User: The target is the S1-like domain of eukaryotic translation initiation factor 1A from Dictyostelium discoideum, and the binder is a 121-residue nanobody.

Target sequence: QKRELQFKEEGQEYAQVLRMLGNGRLEASCFDGEKRLCHISGRLRKKEWINNGDIILIQLRDYQNDKADVILRYN

Starting nanobody: ELQLVESGGGLVQAGGSLTVSCAASGSTISDYTLGWSRQAPGKERELVAEIDEDSYTDYADTVKGRFTISRDNAKNTLYLQMNSLKPEDTAMYYCAAWRVDLDRLRRIEYWGQGTQVTVSG

What is the binding site like?

Reply: It is largely polar and rich in positive charge, including the target's Arg25, Arg43, Arg45, Arg61 and Lys67. The target also offers acidic Asp62 and Asp69, aromatic Tyr63, and hydrophobic Leu44, Ile71 and Leu72. Numbering is sequential along each chain, with no antibody scheme. All structures and effects on binding described here are computed predictions rather than laboratory measurements.

User: Is the candidate with Val100→Tyr in CDR3 predicted to be the better binder?

Reply: No, it is predicted to be worse than the starting design. Valine rests against the target's Ile71. Tyrosine keeps that contact, reaches Gln59 and hydrogen-bonds to Gln12, while binder Trp98 loses its hydrogen bond to target Asp69. The large ring may fit poorly despite its extra contacts.

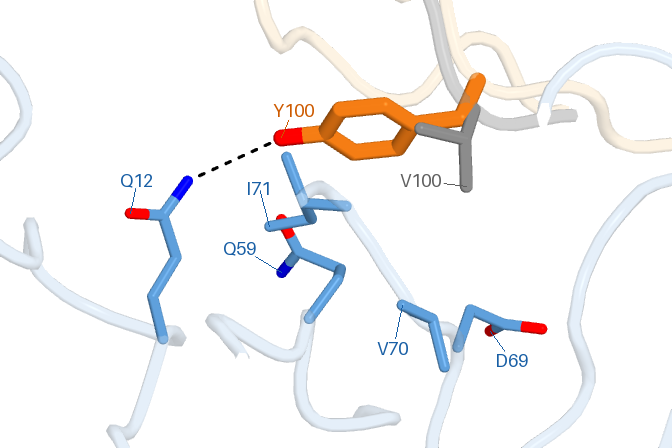
Val100→Tyr near target Gln12, Gln59 and Ile71, with the old side chain gray, the new one orange and target residues blue. These views use one predicted model apiece and draw its polar contacts as dashes; the text counts only contacts that most of the models share.

User: Could Glu50→Tyr in CDR2 give the binder a tighter hold?

Reply: No, the predicted hold is looser. A salt bridge to target Arg61 gives way to a ring contact with His39. New links from binder Leu47 to target Gln64 and binder Asp54 to target Lys46 apparently cannot make up for the lost charge pair.

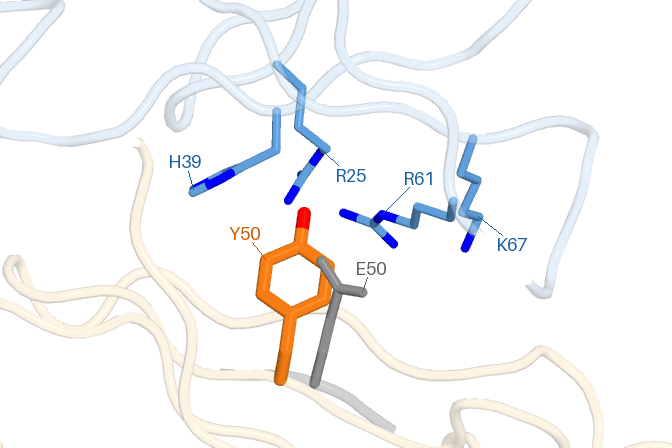
Glu50→Tyr with target Arg25, His39, Arg61 and Lys67.

User: Estimate whether Arg106→Lys in CDR3 improves, impairs or maintains binding.

Reply: It likely maintains predicted binding. Both side chains form a salt bridge with target Glu9, so either positive group seems to serve. A mutation that only ties is not carried forward.

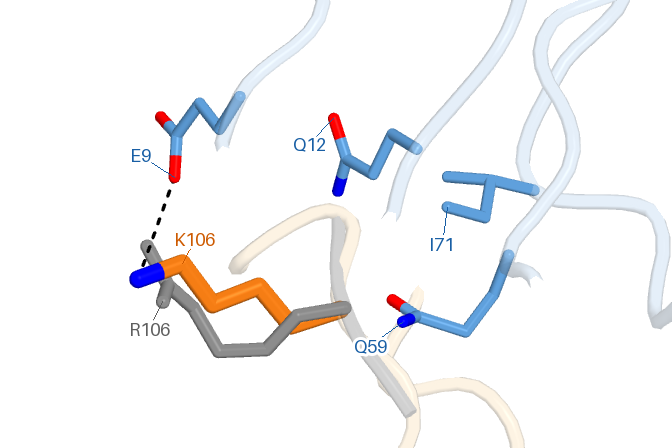
Arg106→Lys with target Glu9 and Gln12.

User: Does Asp31→Glu in CDR1 retain, exceed or fall short of the starting design's binding?

Reply: It is predicted to retain it. Aspartate pairs with target Arg43, whereas the longer glutamate finds no stable partner. The hydrogen bond from binder Trp98 to target Asp69 also goes, suggesting that neither link is essential.

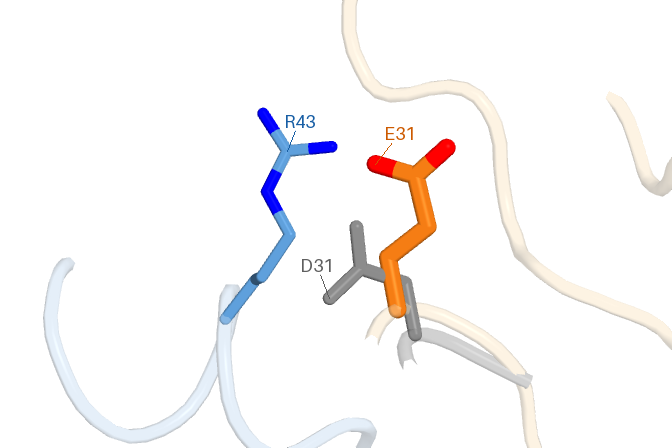
Asp31→Glu beside target Arg43.

User: True or false: Arg107→Tyr in CDR3 strengthens binding.

Reply: False; predicted binding is essentially unchanged. Arginine lies along target Gln59, Arg61 and Asp69, attracted to the aspartate but close to Arg61's positive charge. Tyrosine touches Gln59 and hydrogen-bonds to Asp69. Relief from repulsion may offset the loss of the salt bridge and of other polar links to target Tyr63, Arg45 and Gln12.

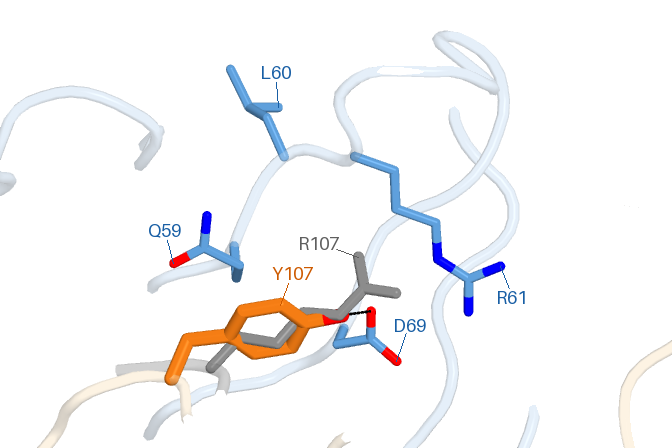
Arg107→Tyr with target Gln59, Arg61 and Asp69.

User: Is the Leu105→Val candidate, also in CDR3, predicted to bind better?

Reply: No, it is predicted to be comparable. Both residues nestle against target Gln6, Ile71 and Leu72 and bond to Gln12 through their backbone, so the smaller hydrophobic side chain seems sufficient. Binder Asp54 gains a salt bridge to target Lys46 without evident benefit.

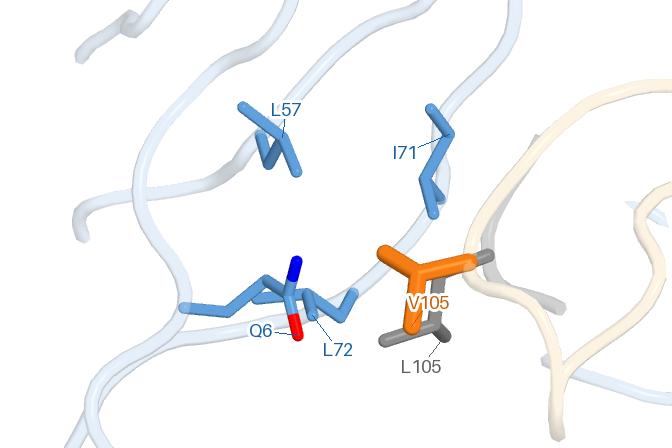
Leu105→Val with target Gln6, Ile71 and Leu72.

User: Could Tyr56→His in CDR2 tighten the hold?

Reply: No, the modelled hold stays similar. Histidine preserves tyrosine's contact with target Asn23 and adds a hydrogen bond to its backbone. Binder Asp52 loses its salt bridge to target Arg45, which may cancel any gain.

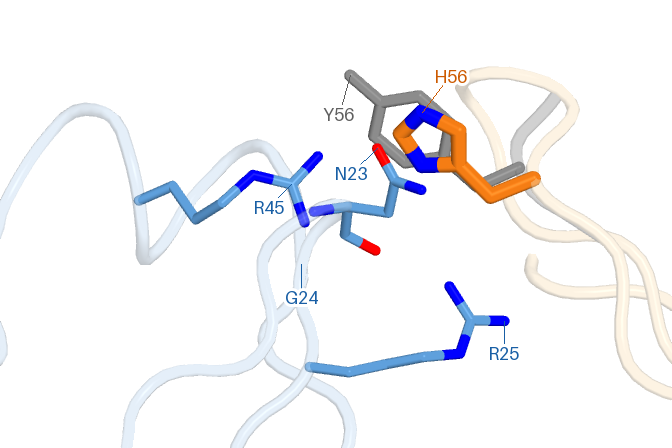
Tyr56→His with target Asn23, Arg25 and Arg45.

User: Would Tyr56→Glu improve, impair or maintain binding?

Reply: It is expected to maintain it. Glutamate also leans on target Asn23, so a ring appears optional. Binder Asp52 switches from target Arg45 to Arg25, while the binder's Glu53 loses packing against target Gly42 and its Trp98 loses the bond to target Asp69.

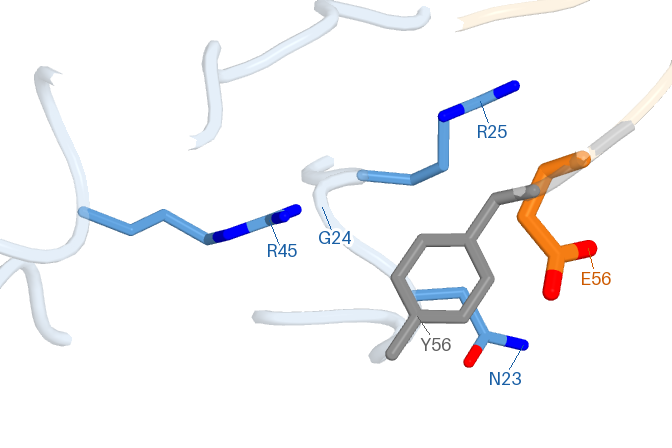
Tyr56→Glu with target Asn23, Arg25 and Arg45.

User: Determine whether Thr33→Asn in CDR1 retains, exceeds or falls short of the binding of the best design so far.

Reply: It retains it in the prediction. Both small polar residues only graze target His39, which suggests a peripheral position. Binder Trp98 again loses its hydrogen bond without apparent cost.

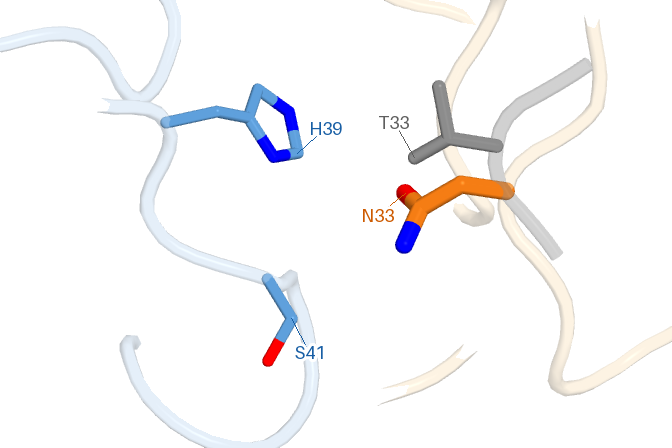
Thr33→Asn with target His39 and Ser41.

User: True or false: Arg107→Phe strengthens binding.

Reply: False; computed binding is about the same, and the starting nanobody remains the best design so far. Phenylalanine lies against target Gln59 and Asp69, giving up both arginine's salt bridge to Asp69 and its closeness to target Arg61. As with tyrosine, lost attraction and lost repulsion may balance.

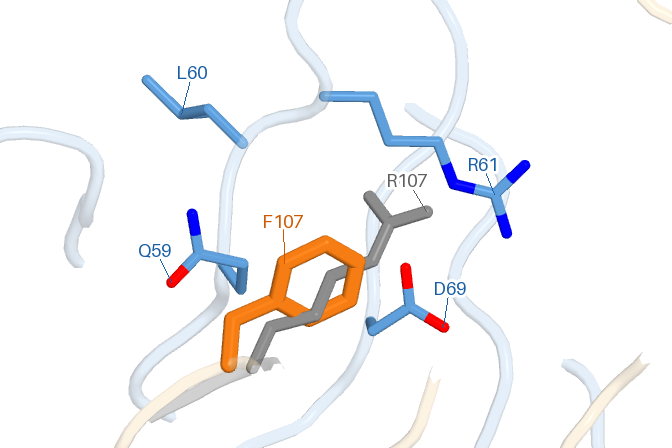
Arg107→Phe with target Gln59, Arg61 and Asp69.

User: Is the candidate with Glu109→Lys in CDR3 predicted to be the better binder?

Reply: Yes, it is predicted to be better and becomes the best design so far. Glutamate places a negative charge near target Asp62, whereas lysine merely brushes target Tyr63. No new salt bridge appears, and binder Trp98 loses its hydrogen bond, so the gain plausibly comes from removing repulsion.

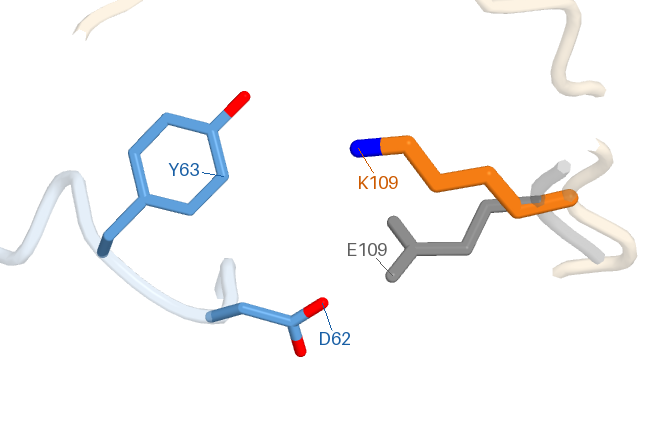
Glu109→Lys with target Asp62 and Tyr63.

User: With Lys109 kept, could Asp58→Ser in CDR2 give a tighter hold?

Reply: Yes, the predicted hold is tighter, and this mutation is kept too. A salt bridge to target Lys67 becomes a hydrogen bond. Elsewhere, binder Asp52 gains a salt bridge to target Arg25, and binder Arg107 bonds to the backbone of target Leu60. A small neutral residue may let this acidic part of the binder settle more comfortably while still engaging the lysine.

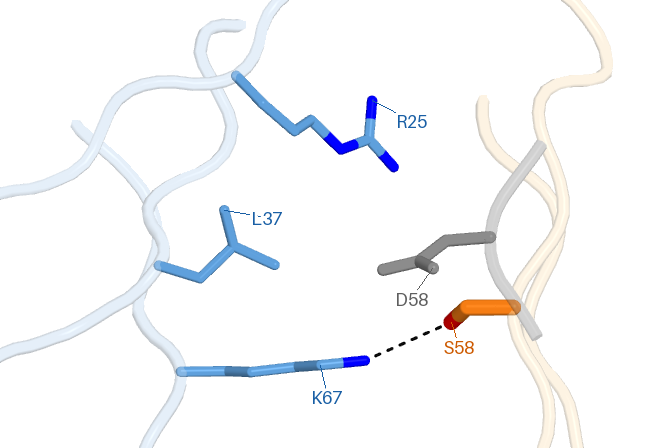
Asp58→Ser with target Arg25, Leu37 and Lys67.

User: Estimate the effect of Arg107→Tyr on the design carrying Lys109 and Ser58.

Reply: It likely impairs binding, according to the prediction. In this design arginine touches target Gln59, bonds to the Leu60 backbone and forms a salt bridge with Asp62. Tyrosine keeps Gln59 but trades the other links for contact and a hydrogen bond with Asp69. A new salt bridge from binder Glu50 to target Lys67 does not rescue it. The same mutation is neutral in the starting design, probably because arginine has less to lose there.

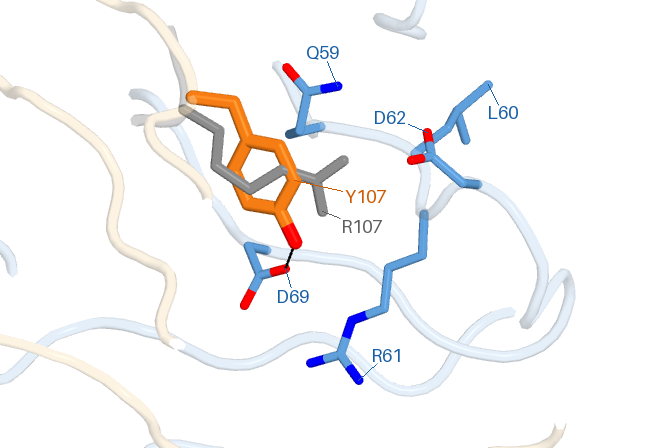
Arg107→Tyr with target Gln59, Leu60, Asp62 and Asp69.

User: Does Arg107→Lys retain, exceed or fall short of the binding of the best design so far?

Reply: It is predicted to fall far short. Lysine still meets target Gln59 but engages neither Leu60 nor Asp62. The binder's framework also loses the Ser37 hydrogen bond and the Trp111 contact with target Tyr63. Positive charge alone seems insufficient; arginine's longer reach and forked hydrogen-bonding tip may be needed to hold both partners.

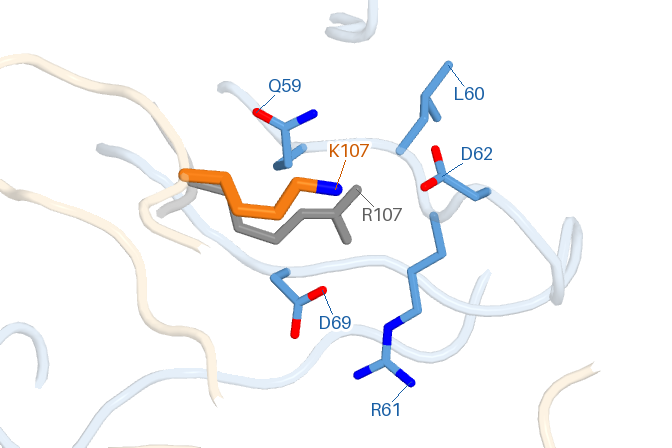
Arg107→Lys with target Gln59, Leu60 and Asp62.

User: True or false: Arg107→His strengthens binding.

Reply: False; predicted binding gets much weaker. Histidine touches target Gln59 and hydrogen-bonds to Asp69, but seems too short and too weakly charged to replace arginine's links to Leu60 and Asp62. Binder Asp52 and Glu53 also lose links to target Arg25 and His39, respectively, although binder Ser37 gains packing against target Tyr63.

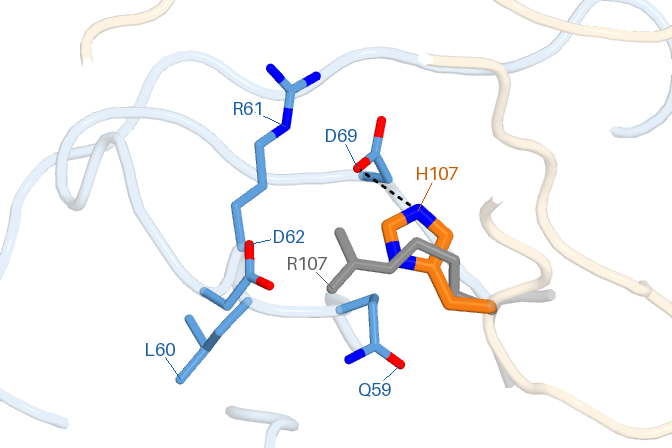
Arg107→His with target Gln59, Leu60, Asp62 and Asp69.

User: Is the Val100→Ile candidate predicted to bind better?

Reply: Yes, it is predicted to be better and becomes the best design so far. Isoleucine keeps valine's contact with target Ile71 and extends to Gln59 and Asp69, although binder Glu53 loses a hydrogen bond to target His39. One extra carbon probably fills spare room that suits tyrosine's rigid ring less well.

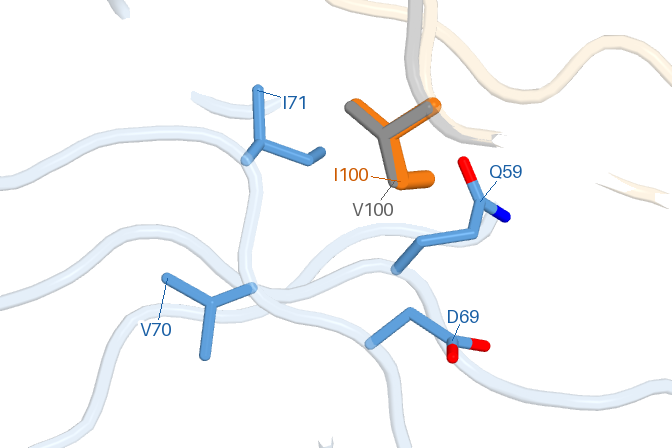
Val100→Ile with target Gln59, Asp69 and Ile71.

User: With Ile100 added, could Trp98→Glu in CDR3 tighten the hold?

Reply: No, the computed hold stays similar, so tryptophan remains. It only skims target Arg61 and Asp69, while glutamate brings a like charge near Asp69. Binder Glu50 gains links to target Gln64 and Lys67, and binder Glu53 meets target His39, but binder Ser37 and Asp52 lose polar contacts. These shifts may roughly cancel.

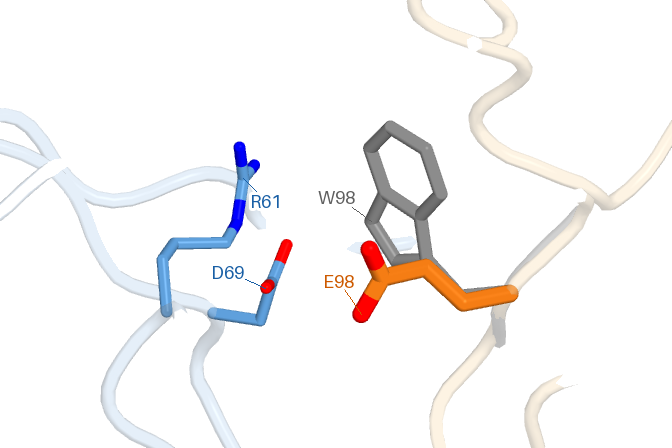
Trp98→Glu with target Arg61 and Asp69.

User: Estimate whether Asp54→Pro in CDR2 improves, impairs or maintains binding.

Reply: It likely impairs predicted binding and is not kept. Aspartate forms a salt bridge with target Arg45, whereas proline hardly reaches target Asn23. Binder Asp52 shifts from target His39 to Arg61, the backbone of binder Glu53 picks up His39, and binder Ser37 and Trp111 lose contacts with target Tyr63. Both the missing charge and proline's constraint on the loop may contribute.

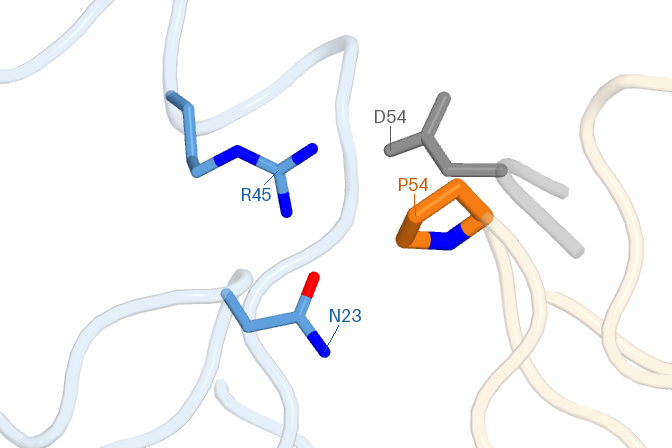
Asp54→Pro with target Asn23 and Arg45.

User: Which design is best overall?

Reply: The one combining Asp58→Ser, Val100→Ile and Glu109→Lys. It is predicted to bind far better than the start, and its interface is modelled with confidence.

Final nanobody: ELQLVESGGGLVQAGGSLTVSCAASGSTISDYTLGWSRQAPGKERELVAEIDEDSYTSYADTVKGRFTISRDNAKNTLYLQMNSLKPEDTAMYYCAAWRIDLDRLRRIKYWGQGTQVTVSG

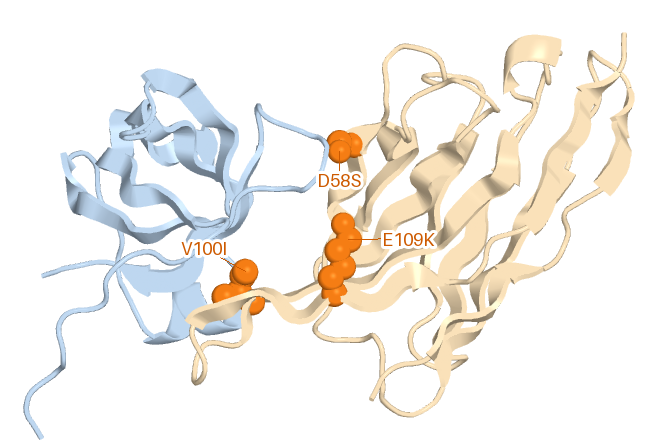
The whole final complex, with the target pale blue, the binder pale orange and the side chains that differ from the start as orange spheres.

User: What does this target want from a binder?

Reply: The predictions favor moderately sized hydrophobic side chains in CDR3 around target Ile71: isoleucine at binder position 100, and leucine or valine at 105. Once the binder carries Lys109 and Ser58, they favor arginine at 107, linking target Asp62 and the Leu60 backbone.

In CDR2, they favor acids at 50 and 54, facing target Arg61 and Arg45, but a small neutral serine at 58 beside target Lys67. Binder positions 31, 33, 56, 98 and 106 tolerate the replacements tried.

Other modelled contacts are not tested directly. Binder Asp52 engages target Arg25 and His39, binder Leu102 rests on target Arg43 and Leu44, and the framework's Ser37, Arg45, Leu47 and Trp111 gather around target Tyr63.

The predictions argue against an acid at binder position 109 near target Asp62, tyrosine at 50 or 100, proline at 54, and replacing Arg107 once it engages Asp62, even with lysine.